# Fitting a minibinder to an S-protein homolog from Linum tenue

A histidine on an exposed strand gives this site its character, offering both its backbone for strand pairing and its ring for packing. It belongs to our target, an S-protein homolog from Linum tenue. None of these binders has been made or assayed; structures and outcomes alike are computed.

Target sequence: MIIIMARPSDSMAAAVYITNLLSEEILTVHCQSKDDDLGGHAVAVGATYHWDFGTNLRTLFWCKLAIEDKRIFFVAYDDDSREPGFGSWAACDDRLYGMPQDRLPFLKALWT

Starting minibinder, 77 residues: QSQFSLANLDPDNFSELQGVILVVGVALVDPDSPKIMKLLRVIRKRLKKSKSKLGQKLLKQVTDIIEAYEARQAAAQ

The binder's N-terminal strand and the loop after it pair with that histidine, His50, and with target Thr48 and Gly46. Its first helix runs past target Tyr17, Met99 and Tyr97, and its second meets target Leu21 and Ser23. Each candidate carries substitutions made in the best binder so far, the incumbent.

## 1. L6Q+I21L

Binder Leu6, just past the strand, makes a backbone hydrogen bond with target Gly46, and Ile21, in the first helix, rests on target Ile4. In a word or two, the prediction for L6Q+I21L is much worse. No reliable pose emerges. Losing a hydrophobic side chain at position 6 may be responsible, but the two effects cannot be separated.

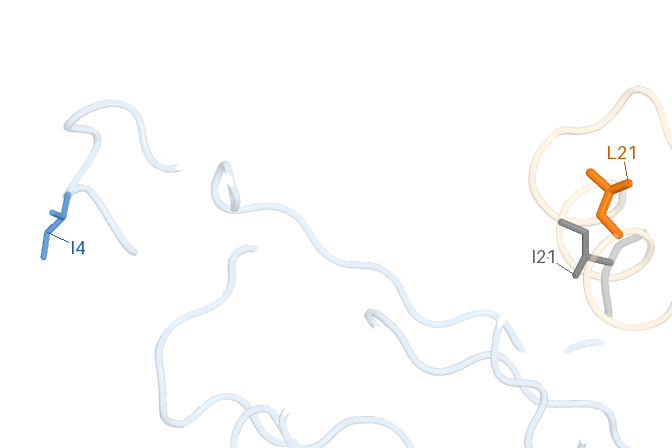
I21L beside target Ile4, with the old side chain gray, the new one orange and the target blue. Only one of the repeated predictions is pictured each time, with dashes for its possible hydrogen bonds; the description keeps to bonds found in a majority of the models.

## 2. L9M+L28R

Binder Leu9 sits in a loop without lasting target contact, while Leu28, in the first helix, touches target Leu104. This candidate is predicted to bind far more tightly, and it becomes the incumbent. Arg28 still lies against target Leu104, and Met9 finds no steady partner. Binder Leu6 now packs against target Gly46, but Phe14 leaves target Arg7 and Ser15 loses its hydrogen bond to target Tyr17. These contacts do not explain so large a gain.

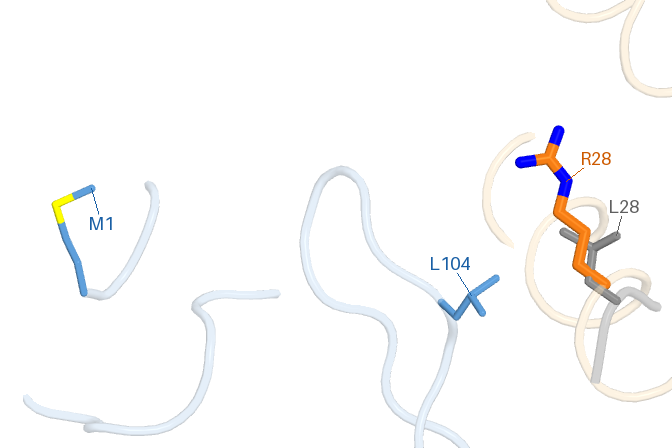
L28R with target Met1 and Leu104.

## 3. S15G+Q18A

On the binder's first helix, Ser15 grazes target Tyr17 and His50, and Gln18 leans on the same tyrosine. Introducing S15G+Q18A sharply lowers the predicted affinity. The binder can no longer be placed with confidence. Shorter side chains would cover less of the tyrosine, and glycine may also loosen the helix.

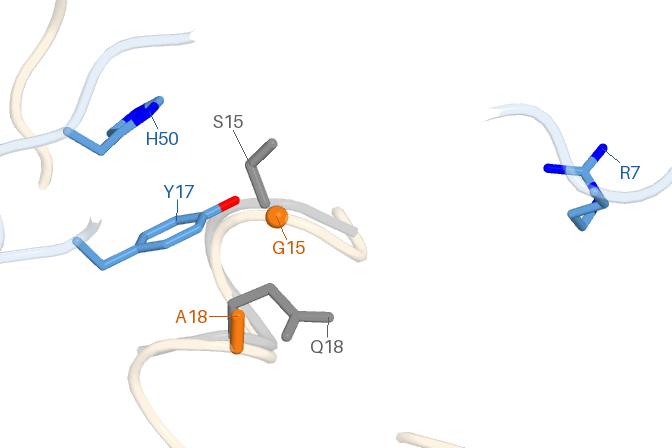
S15G+Q18A with target Arg7, Tyr17 and His50.

## 4. Q18I+V29A

Binder Gln18 contacts target Tyr17, while Val29, at the helix's far end, nestles among target Tyr97, Leu104 and Pro105. Built from the incumbent, Q18I+V29A is modelled as much the weaker binder. Ile18 keeps the tyrosine and reaches target Phe86, and binder Ser15 regains its hydrogen bond. However, Ala29 only brushes target Tyr97, and binder Ile36 comes off target Leu21. I suspect the lost packing outweighs the gains.

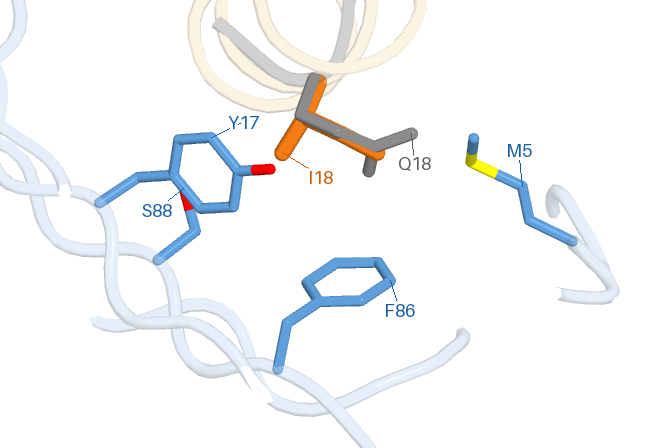
Q18I with target Met5, Tyr17, Phe86 and Ser88.

## 5. F4R+S5V

In the binder's strand, Phe4 pairs with the backbone of target Thr48 and lays its ring against Thr48 and His50. Its neighbour Ser5 skims target Gly46 and Ala47. Applied to the incumbent, F4R+S5V is predicted to strongly disfavor binding. There is no dependable pose to inspect. Valine generally suits strands, so the missing ring seems the likelier cause.

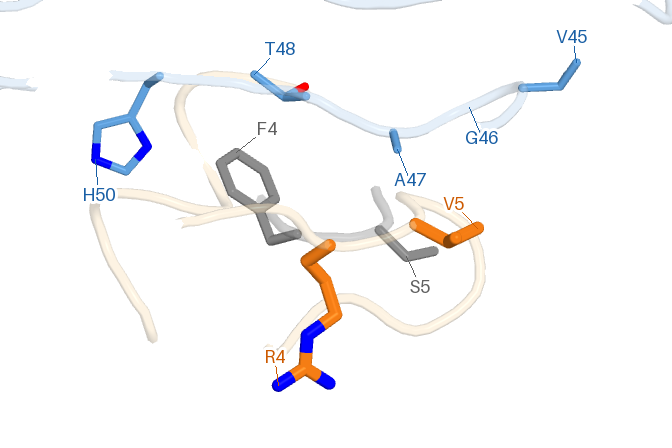
F4R+S5V with target Gly46, Ala47, Thr48 and His50.

## 6. S2Q+L6F

Binder Ser2 pairs with the backbone of target His50 and makes a further hydrogen bond to that residue. Binder Leu6 both bonds to and packs against target Gly46. With S2Q+L6F, the complex is expected to weaken greatly. Its geometry becomes uncertain, perhaps because extra bulk at one end of the strand or the other upsets the pairing.

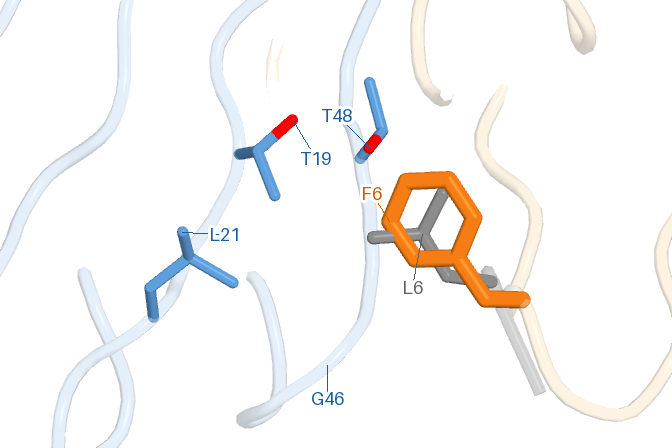
L6F with target Thr19, Leu21, Gly46 and Thr48.

## 7. L22I

Binder Leu22, midway along the first helix, sits on target Ser88, Trp89, Ala90 and Met99. If I had to sum up the prediction for L22I in a word, it would be better, and this is the new incumbent. Ile22 meets target Thr19, Ser88 and Met99. Binder Val26 picks up target Cys92 and Met99, and Ser15 again hydrogen-bonds to target Tyr17. Moving the side-chain branch nearer the backbone, at the same volume, probably seats the helix more snugly.

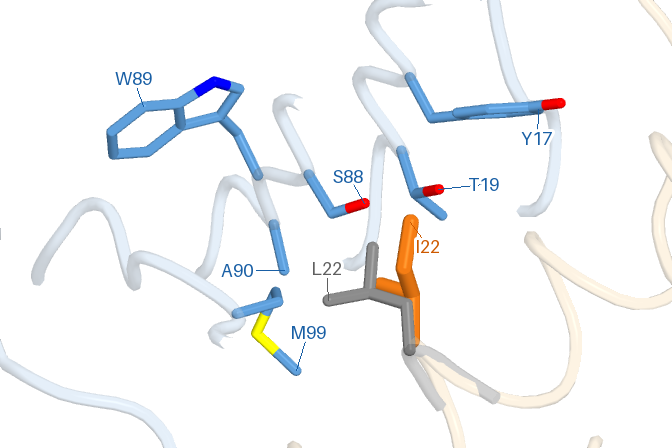
L22I with target Thr19, Ser88, Trp89, Ala90 and Met99.

## 8. I22G+G25V

Binder Ile22 covers target Thr19, Ser88 and Met99, and Gly25, a turn later, lies just within reach of target Met99 and Pro105. The I22G+G25V candidate is expected to bind far less tightly than the incumbent. It finds no convincing pose. Glycine would empty the space isoleucine fills, while valine may wedge the helix away from the target.

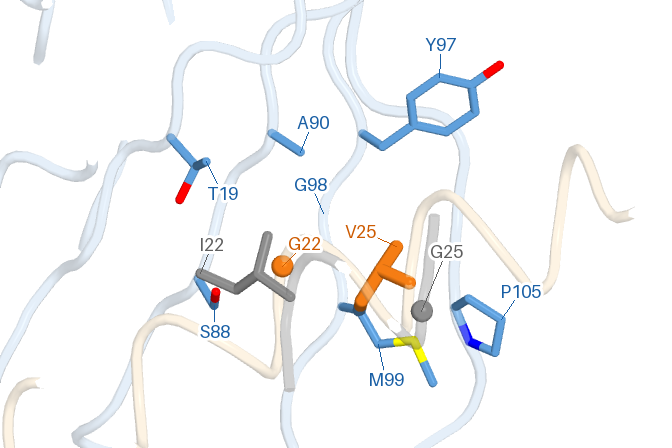
I22G+G25V with target Thr19, Ser88, Met99 and Pro105.

## 9. L6F

Here binder Leu6, bonded to and packed against target Gly46, changes alone. Introducing L6F greatly lowers the computed affinity. Again no pose can be trusted, and this time the phenylalanine is sufficient, so candidate 6 says little about S2Q. A rigid ring probably cannot fit where leucine does without displacing the backbone.

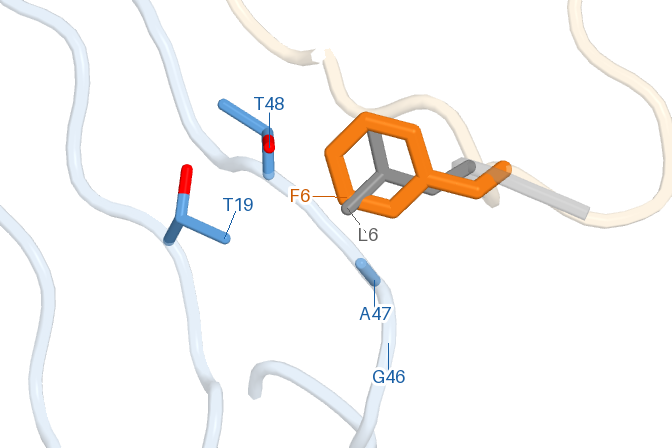
L6F with target Thr19, Gly46, Ala47 and Thr48.

## 10. V29A+I36V

Binder Val29 touches target Tyr97 and Pro105, and Ile36, in the second helix, touches target Leu21. Against the incumbent, V29A+I36V is by far the weaker predicted binder. Ala29 keeps the same partners, but Val36 has no consistent contact. Both substitutions remove carbon, so reduced hydrophobic burial is a plausible cause, though neither is isolated.

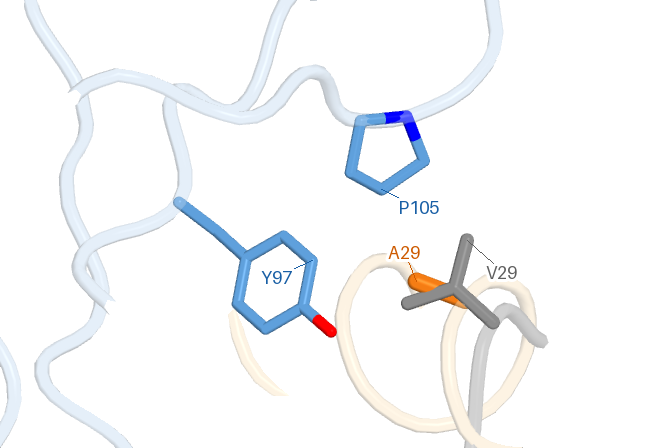
V29A with target Tyr97 and Pro105.

## 11. V26T

Binder Val26, in the first helix, fits among target Leu21, Cys92 and Met99. Applied to the incumbent, V26T heavily disfavors binding in the prediction. Thr26 retains only target Leu21. Threonine has nearly valine's shape, with a hydroxyl replacing a methyl, so polarity is the likely problem: this greasy patch offers little to repay a hydroxyl for shedding water.

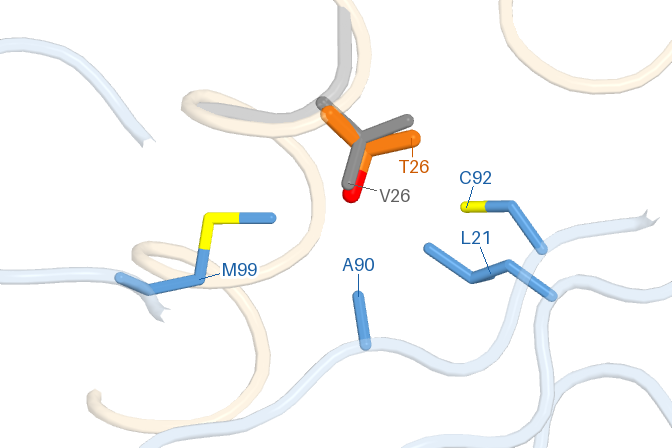
V26T with target Leu21, Ala90, Cys92 and Met99.

## 12. F4S+I36V

Binder Phe4 lies across target Thr48 and His50, and Ile36 rests on target Leu21. Owing to F4S+I36V, the modelled complex weakens markedly. Ser4 preserves the backbone bond to target Thr48 but none of the packing, and Val36 again falls short of the target. Strand pairing apparently cannot make up for the nonpolar contact lost at these positions.

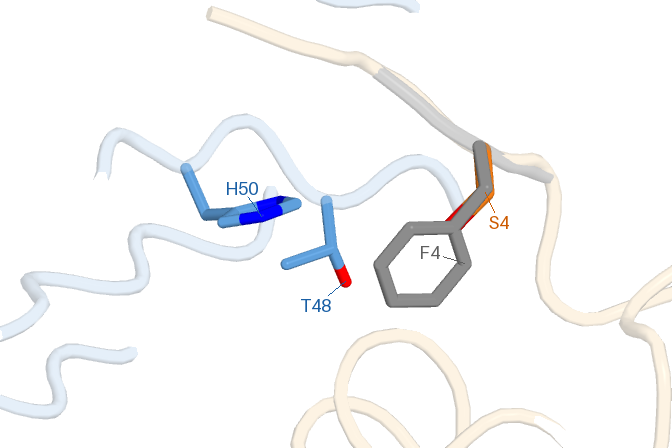
F4S with target Thr48 and His50.

## 13. S2D+K35E

Binder Ser2 hydrogen-bonds to and rests against target His50, while Lys35, in the second helix, lies along target Ser23. The short verdict on S2D+K35E is much worse predicted binding. Asp2 keeps the pairing and packing but drops the additional hydrogen bond, and Glu35 disengages. Binder Gln1 loses its contact with target Leu38 and its bond to Tyr49, and binder Ile36 leaves target Leu21. Repulsion from the target's acidic loop, Asp93 and Asp94, may contribute.

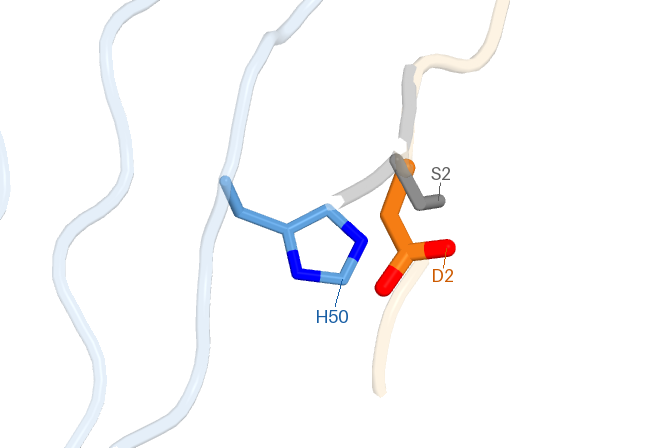
S2D with target His50.

## 14. S2K+D30E

Binder Ser2, the partner of target His50, now changes with Asp30, a loop residue lacking any stable target contact. S2K+D30E is predicted to bind more tightly and becomes the incumbent. Lys2 keeps the pairing and packing without serine's additional hydrogen bond. Glu30 reaches target Tyr97, packing against it and hydrogen-bonding to it, and binder Lys35 bonds to the backbone of target Leu21. Glutamate's longer reach may outweigh its closeness to the like charge of target Asp94, although Lys2 could share the credit.

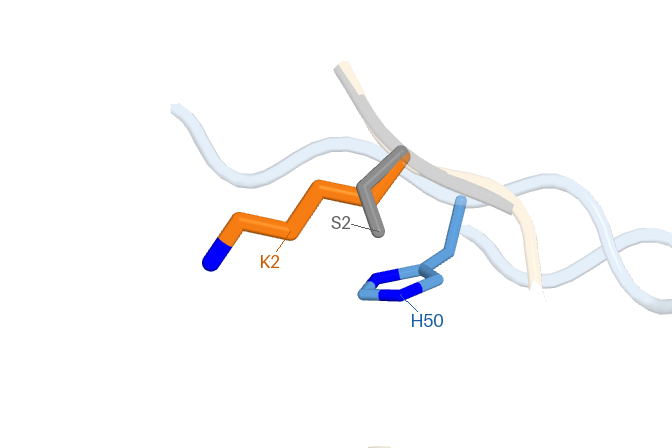
S2K with target His50.

## 15. F4I+E30W

Binder Phe4 covers target Thr48 and His50, and Glu30 holds target Tyr97 near Asp94. Introducing F4I+E30W cuts the predicted affinity steeply. Trp30 still bonds to target Tyr97 but now packs against Asp94. Ile4 keeps only its backbone bond, and binder Ser15 loses its bond to target Tyr17. As in candidates 5 and 12, I suspect the missing phenyl ring, though the tryptophan's bulk may also matter.

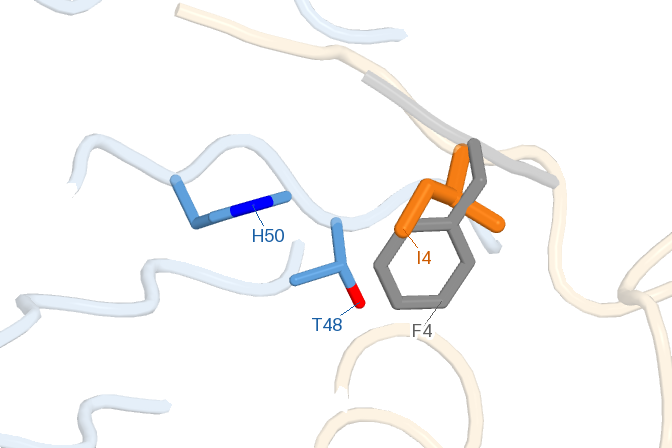
F4I with target Thr48 and His50.

## 16. Q18D+I22V

Binder Gln18 leans on target Tyr17 and hydrogen-bonds to Ser88, while binder Ile22 spans target Thr19, Ser88, Ala90 and Met99. Made from the incumbent, Q18D+I22V is computed to be a much weaker binder. Asp18 gains a salt bridge with target Arg7 and a bond to Tyr17, and binder Arg28 settles on target Leu104. Yet both substituted residues lose target Ser88, and Val22 also leaves target Ala90. The new polar contacts seem not to repay the looser fit.

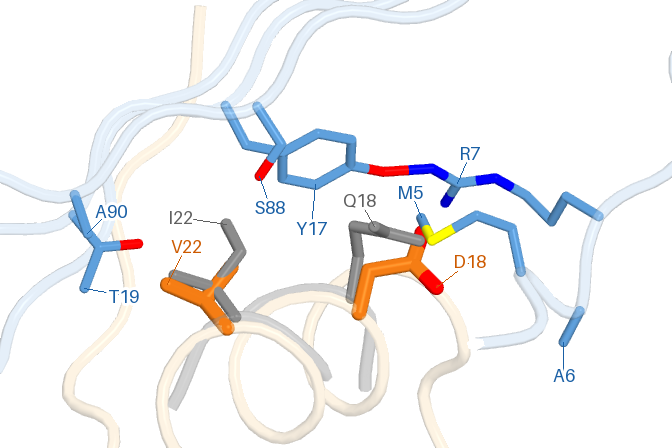
Q18D+I22V with target Arg7, Tyr17, Thr19, Ser88 and Ala90.

## 17. L6I+I22W

Binder Leu6 adjoins target Gly46, and Ile22 occupies the patch around target Ser88 and Met99. Applied to the incumbent, L6I+I22W is expected to disfavor binding severely. No well-defined arrangement results. Tryptophan is probably too large to fit beneath the helix, and the altered branching at position 6 may add strain.

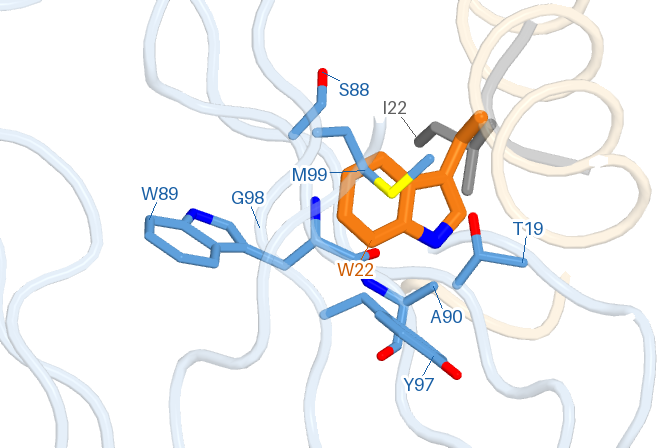
I22W, with the variant laid onto the earlier design's pose, beside target Thr19, Ser88, Ala90 and Met99.

## 18. Q1H

Gln1, at the binder's tip, touches target Leu38 and hydrogen-bonds to target His41 and Tyr49. With Q1H, the complex is predicted to hold about as well as before, and the incumbent stays. His1 packs against those same residues and target Trp51, without the hydrogen bonds, and binder Arg28 contacts target Leu104. It looks like an even exchange of polar bonding for ring packing.

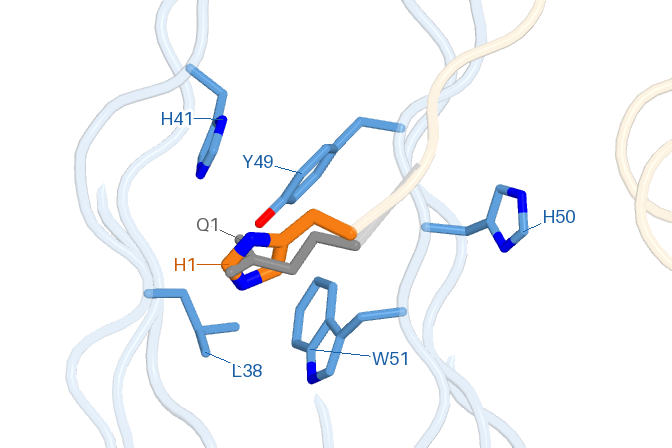
Q1H with target Leu38, His41, Tyr49 and Trp51.

## The resulting design

The best design is candidate 14, which carries S2K+L9M+L22I+L28R+D30E. It is predicted to bind far better than the starting design, with a confidently modelled interface.

Final sequence: QKQFSLANMDPDNFSELQGVIIVVGVARVEPDSPKIMKLLRVIRKRLKKSKSKLGQKLLKQVTDIIEAYEARQAAAQ

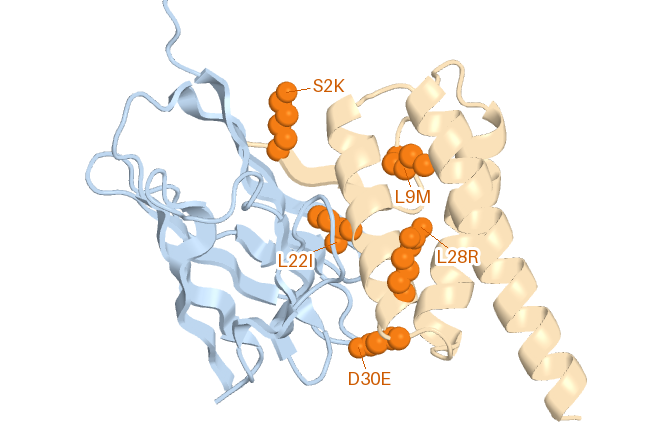
The whole final complex, with the target pale blue, the binder pale orange and the side chains that differ from the start as orange spheres.

## What this target wants

The predictions favor a binder strand paired along target Gly46, Thr48 and His50, with phenylalanine at binder position 4 and leucine at 6. Every replacement of Phe4 fares badly, though always alongside another substitution. Binder position 1 accepts glutamine or histidine, and position 2 serine or lysine.

On the binder's helices, they favor closely fitted aliphatic side chains. The cleanest evidence is for Ile22 over target Thr19, Ser88 and Met99, and for Val26 against target Leu21, Cys92 and Met99. Paired substitutions also support keeping Val29 on target Tyr97 and Pro105, and Ile36 on target Leu21.

Around that core, the favored binder residues are polar: Ser15 and Gln18 by target Tyr17, Glu30 on target Tyr97, and Lys35, which forms a salt bridge with target Asp93 in the final model. Met9 and Arg28 are favored as a pair, for reasons the contacts leave unclear.

The predictions argue most directly against a phenyl ring at binder position 6 and a hydroxyl at 26. With less certainty, they also discourage shrinking or greatly enlarging residue 22, trimming 29 and 36, and making 2 and 35 acidic together.